Designing a minibinder against Dedicator of cytokinesis protein 1

Target, Dedicator of cytokinesis protein 1 from Thoracicalcarea: MTWKRREGDRLAVAVYGWPGCVRHGLPLTVGDTVHILEESGGWYRGYTARNRHQRGIFPASYVRVKRSRLDGDGPQSRPLPAEDEVATEVTQVLREWSHRWKQLYLERDTQEVSSLWKVMHELLDWRRQLITGTLTQDQTRELRLRATAKVDWGNRSVRRRCYAAFGSGQHHYS

Starting binder: MELEEFEFDLRKLIEAYRYGGDSEDVFKKILKFIEKLLEELRKKKEKDDDSHSPELAYIFYIIDQLFEILFEFEAN

In silico complex, binder last:
Amino acid sequence: MTWKRREGDRLAVAVYGWPGCVRHGLPLTVGDTVHILEESGGWYRGYTARNRHQRGIFPASYVRVKRSRLDGDGPQSRPLPAEDEVATEVTQVLREWSHRWKQLYLERDTQEVSSLWKVMHELLDWRRQLITGTLTQDQTRELRLRATAKVDWGNRSVRRRCYAAFGSGQHHYS
Amino acid sequence: MELEEFEFDLRKLIEAYRYGGDSEDVFKKILKFIEKLLEELRKKKEKDDDSHSPELAYIFYIIDQLFEILFEFEAN
């Protein structure tokens, strides 16, 4: 079996369960995010997002490859997620905030956690519109400004060590 | 909270996406699922402060997986 490095569209989702009952098989559960590294005939080799350290093979027909626009194949192809700088920044801060979610859940009161989720929810929705929606230039400009302002607010909230629930003032207490 | 019920709901959401459902509709359903999990976290915090329970850790794991889906599958 000759494996060839996969150059395009490396993300997929499992559409059938795969027990992995072959040598070097990678078990798949429906809905797994799969990163494809290599291909050989009707097989892929890669890993799942839930276990990034275990590499294995699975049938190509058991996953659905997500298509990314890499070059011009049509005039109205959807933009790639990495092409919008604001969407990239929003993704980065959402990853930071989500990574700290357990800590914030333990450290902050319920009202602060709920407020942060509302900010994250808005940013997720706006990010989606920037990436996959067919916004006009004016709508895109307006949304980028709104998202940037919300990121600034969220960063101040997430990175704050003092109790400052009553405004922009900073107060120290545990 | 029943973890099997959350897994079943998650599987249903992904299945709906797989069979050509509206990607906007699936996105909104994933957000609602996260909201349900956050509500469960709120209830557990108010009722019980066992911050290292296996059930609590699993809920955080599921939330992390849902965020990764949102970040990695928006290219279609």

Every structure and binding outcome here was computed, and nothing was measured.

In round 1, the variant with p.Tyr17Phe and p.Phe27Trp was predicted to bind about as well as the starting design, which remained the parent, the best design so far. Binder position 17 had no steady contact either way. Trp27 kept phenylalanine's packing against the target's Leu124 and Arg128 and formed a hydrogen bond to its Asp125 in a shifted pose, suggesting room for either aromatic ring.

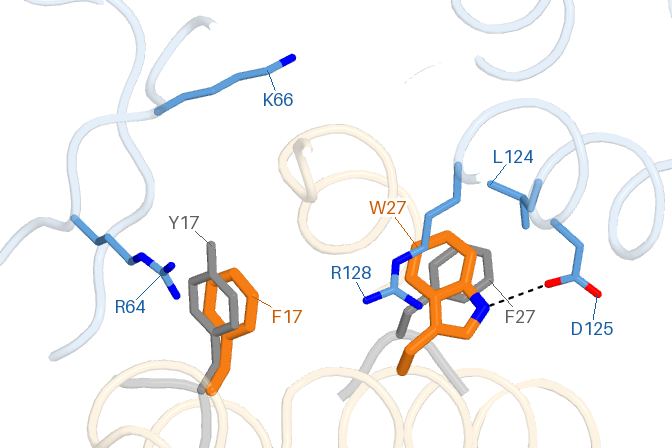
The swaps p.Phe27Trp and p.Tyr17Phe, with old side chains gray, new ones orange and target residues, including Leu124, Asp125 and Arg128, blue. Each close-up shows one of several predicted models, with close polar atoms joined by dashes; a bond that most other predictions lack is treated as absent in the text.

In round 2, with p.Leu41Phe and p.Glu68Gln, predicted recognition of the target was far poorer. The binder's Leu41 had rested on target Tyr105, and its Glu68 had formed a salt bridge with target Arg95. The variant could not be placed reliably, so crowding by the ring and loss of the charge were only possible explanations.

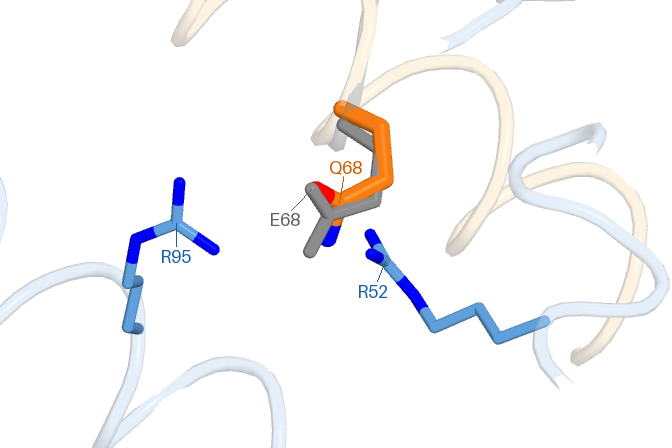
The swap p.Glu68Gln on the parent's pose, with target Arg52 and Arg95.

In round 3, predicted affinity with p.Glu24Ala, p.Phe60Glu, p.Phe71Tyr and p.Phe73Leu was severely compromised, and no dependable pose emerged. Binder Phe60 had lain against the target's Trp101, Lys102 and Tyr105, a largely aromatic surface where a carboxylate would be costly to bury. Alanine also removed the salt bridge to target Arg128, and tyrosine added a hydroxyl to a ring that had touched target Leu94, so the blame could not be assigned.

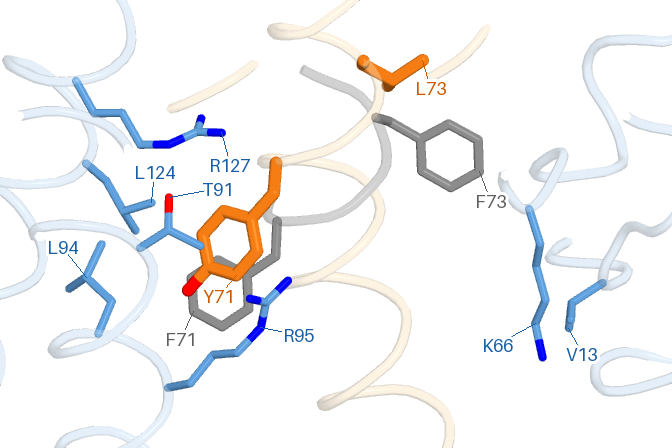
The swaps p.Phe71Tyr and p.Phe73Leu, with target Leu94, Arg95 and Arg127.

Round 4 tested p.Tyr17His and p.Arg18Lys, and the computed verdict was inconsequential. The pose shifted, but neither position touched the target steadily before or after, which probably explained the tolerance.

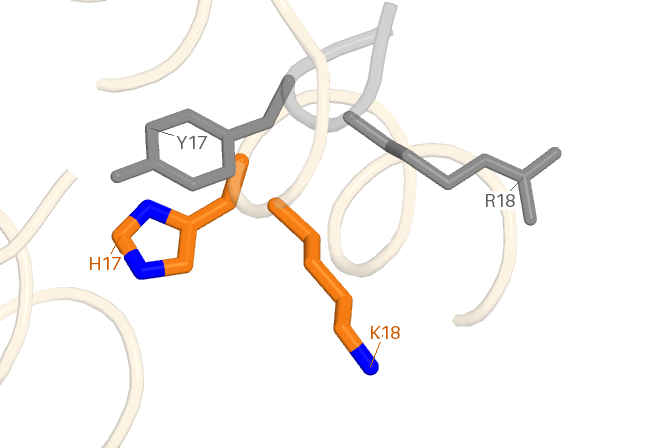
The swaps p.Arg18Lys and p.Tyr17His, with the parent laid onto the variant's pose.

In round 5, p.Arg18Phe, p.Ser23Asp, p.Phe71Glu and p.Glu72Ile probably lowered affinity greatly, according to the model. Binder Ser23 had hydrogen-bonded to target Arg128, and binder Phe71 had covered target Leu94 and Arg95. Putting a charge in place of that ring was a plausible cause, but there was no trustworthy pose to check.

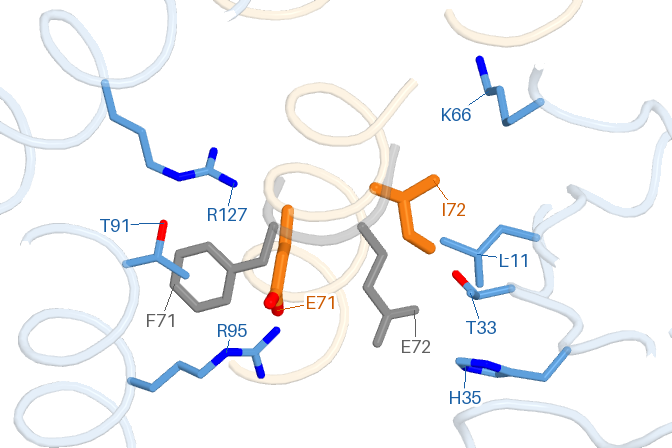
The swaps p.Phe71Glu and p.Glu72Ile on the parent's pose, with target Lys66, Arg95 and Arg127.

In round 6, the variant with p.Asp48Asn and p.Glu72Phe was predicted to bind better, and it became the parent. Binder position 48 made no steady contact either way. Glu72 had only grazed target Arg95, whereas Phe72 packed against target Lys66, whose long aliphatic stem can support a ring. The pose shifted, bringing binder Ile14, Arg18 and Asp22 onto target Val30, Tyr16 and Arg64, respectively, while binder Glu24 lost its salt bridge. The gain may have come from this wider footprint, though neither swap was tested alone.

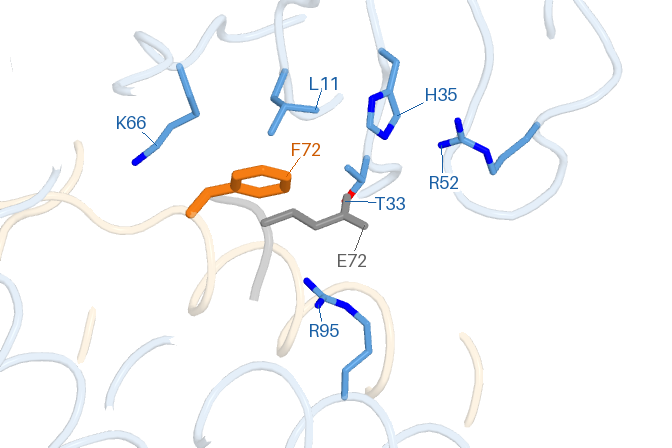
The swap p.Glu72Phe, with target Leu11, Lys66 and Arg95.

In round 7, with p.Ile14Leu and p.Glu74Ser, predicted recognition was intact, and the parent stayed. Leucine covered target Val30 as isoleucine had, one aliphatic group standing in for another. Binder position 74 only brushed the target with either side chain.

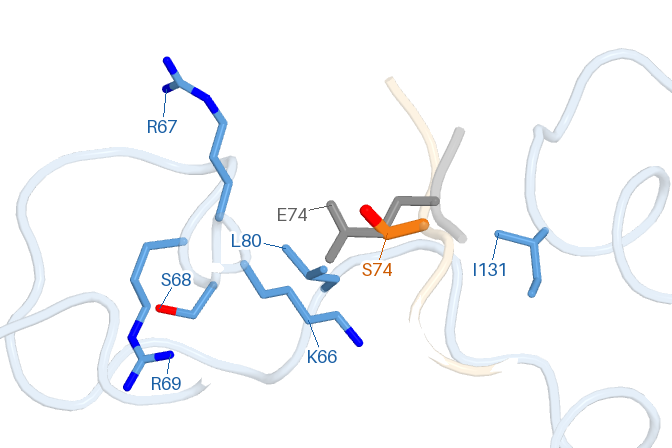
The swap p.Glu74Ser, with target Lys66, Arg67 and Ile131.

In round 8, predicted affinity with p.Arg18Lys and p.Phe73Leu was compromised. Binder Arg18 had packed against target Tyr16 and hydrogen-bonded to it, but lysine scarcely reached the target, and binder Asp22 lost its salt bridge to target Arg64. Position 73 was marginal either way. Arginine's flat guanidinium group may have mattered now that it had a partner, unlike in round 4.

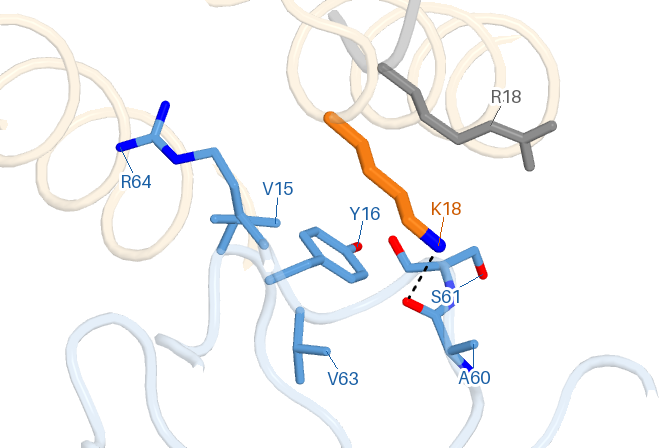
The swap p.Arg18Lys, with target Tyr16, Ser61 and Arg64.

Round 9 tested p.Glu24Pro and p.Phe27Ile, and the computed verdict was strongly detrimental. Binder Phe27 had spanned the target's Leu124, Asp125 and Arg128, while the shorter isoleucine reached only Arg128. Binder Glu24 had little contact to lose, although proline could have disturbed the start of the second helix.

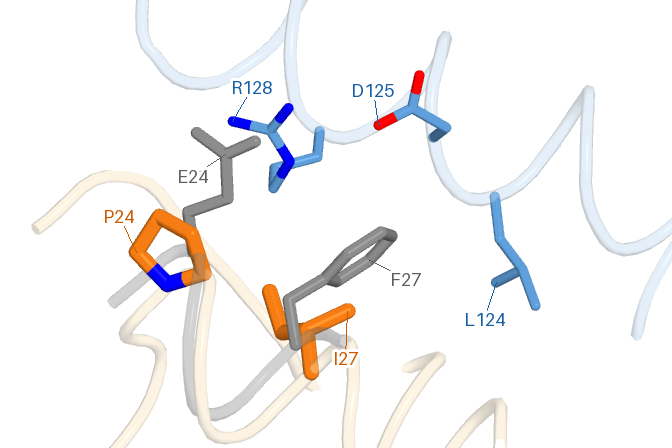
The swaps p.Phe27Ile and p.Glu24Pro, with target Leu124, Asp125 and Arg128.

In round 10, the model indicated that p.Phe60Val and p.Gln65Phe probably lowered affinity sharply. Valine lost the ring's packing against target Trp101 and Tyr105, while position 65 moved its contact from target Gly31 to Val30. The pose shifted, and binder Leu41 and Lys45 lost their backbone hydrogen bonds to target Tyr105. Valine was likely too small for this aromatic patch.

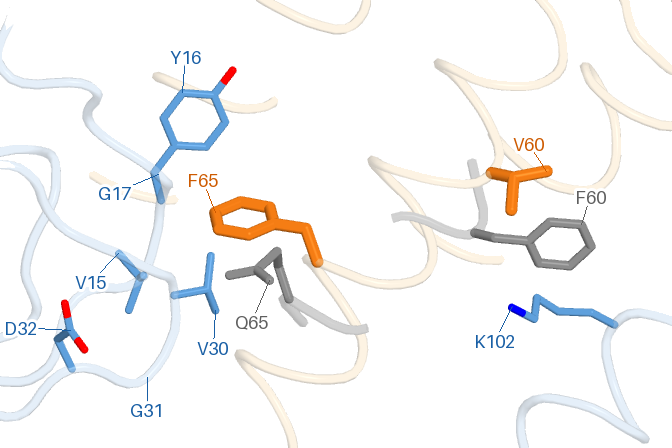
The swaps p.Gln65Phe and p.Phe60Val, with target Val30, Gly31 and Lys102.

In round 11, the variant with p.Ser23Leu, p.Leu31Val, p.Glu35Val and p.Tyr61Phe was predicted to bind far worse. On the binder's second helix, Leu31 had packed against target Trp117 and His121, and Glu35 had hydrogen-bonded to both. The valines hardly reached them, and the pose moved. Positions 23 and 61 had been peripheral, making the shortened side chains the likelier cause.

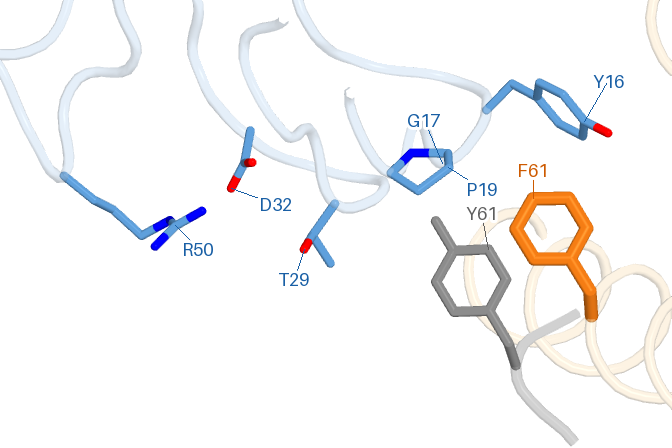
The swap p.Tyr61Phe, with target Thr29, Asp32 and Arg50.

In round 12, with p.Phe67Ser and p.Phe71Glu, predicted recognition was far poorer, and no reliable pose was found. These rings on the binder's third helix had covered a mostly hydrophobic target surface that included Leu94, Trp117, Met120 and Leu124. A small hydroxyl group and a carboxylate were presumably poor substitutes there.

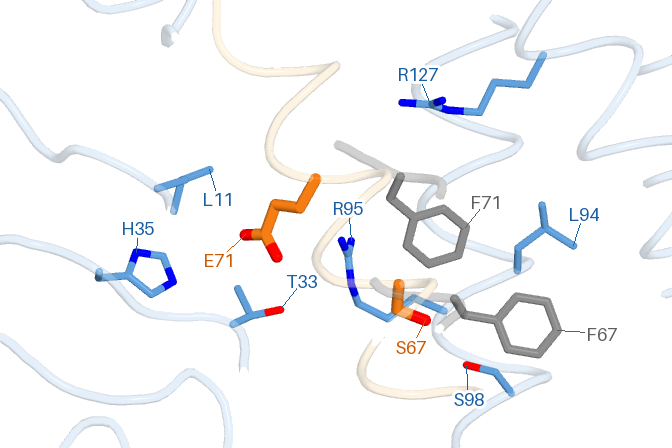
The swaps p.Phe71Glu and p.Phe67Ser on the parent's pose, with target Leu94, Arg95 and Ser98.

In round 13, predicted affinity with p.Leu41Lys, p.Phe60Val, p.Phe67Ile and p.Phe72Tyr was badly compromised. Each of these positions had packed against the target, with binder Leu41 and Phe60 sharing target Tyr105. Added charge and lost bulk may have undone that packing, but the variant's placement was too uncertain to tell.

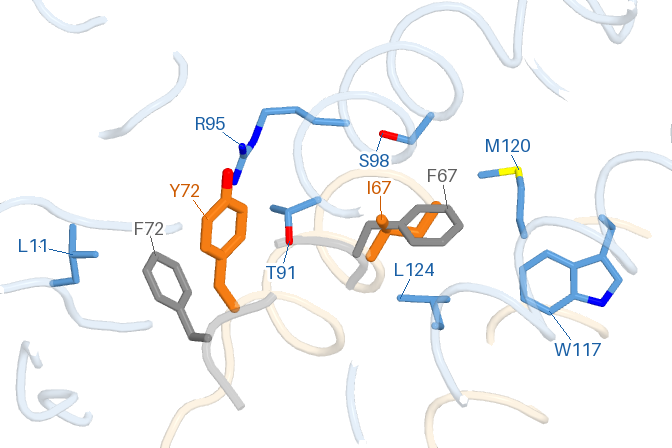
The swaps p.Phe72Tyr and p.Phe67Ile on the parent's pose, with target Leu11, Trp117 and Met120.

Round 14 tested p.Asp22Asn, p.Glu35Pro, p.Phe73Val and p.Glu74Asp, and the computed verdict was neutral, leaving the parent unchanged. Asn22 lost the salt bridge to target Arg64, Pro35 lost the hydrogen bonds to target Trp117 and His121, and Asp74 made no steady contact. In the shifted pose, Val73 settled against target Arg128 and Ile131. Either the lost polar contacts mattered little or new packing offset them.

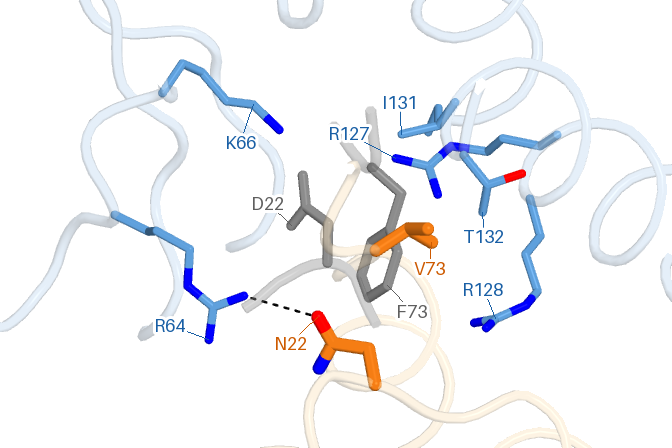
The swaps p.Phe73Val and p.Asp22Asn, with target Arg64, Arg128 and Ile131.

In round 15, p.Leu38Phe and p.Phe67Met probably boosted affinity, per the model, and both were carried forward. Binder Leu38 had touched target Trp101 and Trp117, and Phe38 kept only Trp117. Met67 retained target Met120 and added Leu94, giving up Ser98, Trp117 and Leu124. Binder Glu24 regained its salt bridge. Flexible methionine may have made room for the new ring, but the contacts did not clearly explain the gain.

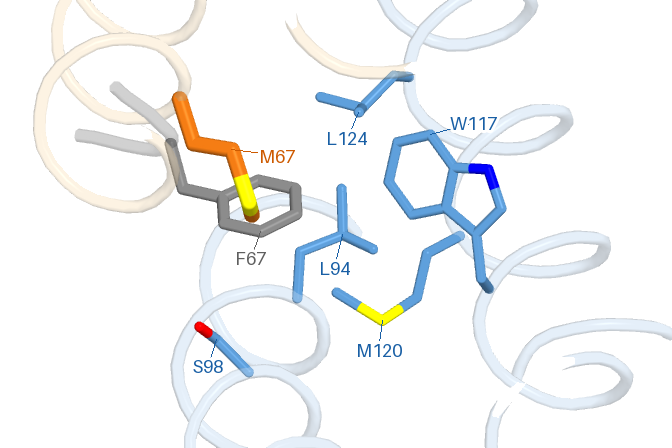
The swap p.Phe67Met, with target Leu94, Trp117 and Met120.

In round 16, the variant with p.Phe27Glu, p.Phe60Trp, p.Met67Gly and p.Glu74Arg was predicted to bind far worse, and it had no convincing pose. Glycine removed the side chain that had met target Leu94 and Met120, and it tends to weaken helices. Positions 27 and 74, both in contact with target Arg128, changed charge, while tryptophan enlarged a well-packed ring. Any of these could have contributed.

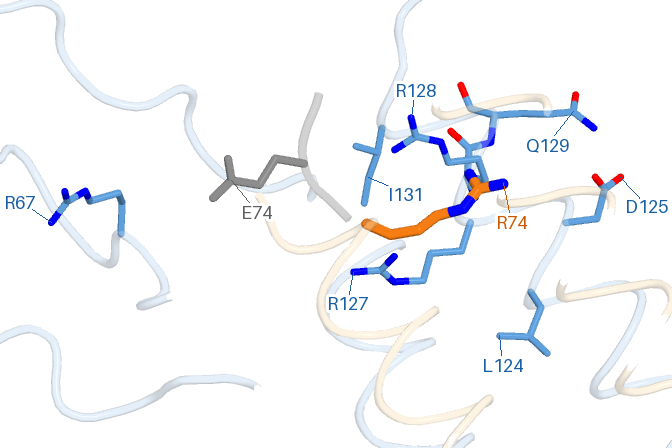
The swap p.Glu74Arg on the parent's pose, with target Arg67, Arg127 and Arg128.

In round 17, with p.Lys45Leu, p.Leu56Val, p.Ile63Phe and p.Phe71Leu, predicted recognition was better, and the variant became the parent. Binder Lys45 had sat near the like charge of target Arg108, whereas neutral Leu45 packed against that arginine and target Tyr105 and Thr110. Binder Ile63 had made no steady contact, but Phe63 reached target Trp101 and Trp117. Val56 stayed on target Tyr105, and Leu71 kept target Thr91, Leu94 and Arg127. Relief of repulsion and added aromatic packing were plausible reasons, though no swap was isolated.

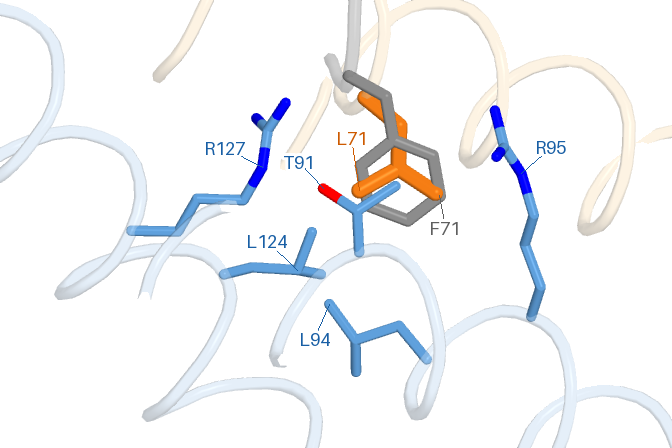
The swap p.Phe71Leu, with target Thr91, Leu94 and Arg127.

This last parent was the best design overall, with a confidently modelled interface and far better predicted binding than the start. It carried p.Leu38Phe, p.Lys45Leu, p.Asp48Asn, p.Leu56Val, p.Ile63Phe, p.Phe67Met, p.Phe71Leu and p.Glu72Phe.

Final binder: MELEEFEFDLRKLIEAYRYGGDSEDVFKKILKFIEKLFEELRKKLEKNDDSHSPEVAYIFYIFDQLMEILLFFEAN

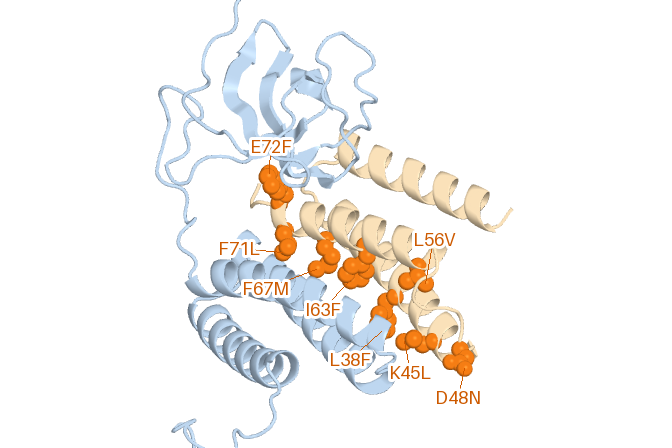
The final complex, with the target pale blue, the binder pale orange and side chains that differ from the start as orange spheres.

The predictions favored broad hydrophobic coverage of the target's helices, although every lesson came from combined swaps. Around target Trp101, Tyr105 and Trp117, they favored phenylalanine at binder positions 38, 60 and 63 and aliphatic residues at 41, 45 and 56. Toward target Leu94 and Leu124, they favored leucine at binder position 31 and sizeable nonpolar side chains at 67 and 71, neither of which had to be aromatic. At the edges, they favored a ring at 27 against target Arg128, phenylalanine at 72 against target Lys66 and the nearby strand, and arginine at 18 against target Tyr16.

The predictions disfavored designs that put charges at binder positions 41, 60 or 71, or shrank 27, 31 or 60 to branched aliphatic residues, or reduced 67 to serine or glycine. They were more forgiving at binder positions 17 and 74, where modest swaps appeared in variants that fared about as well as their parents.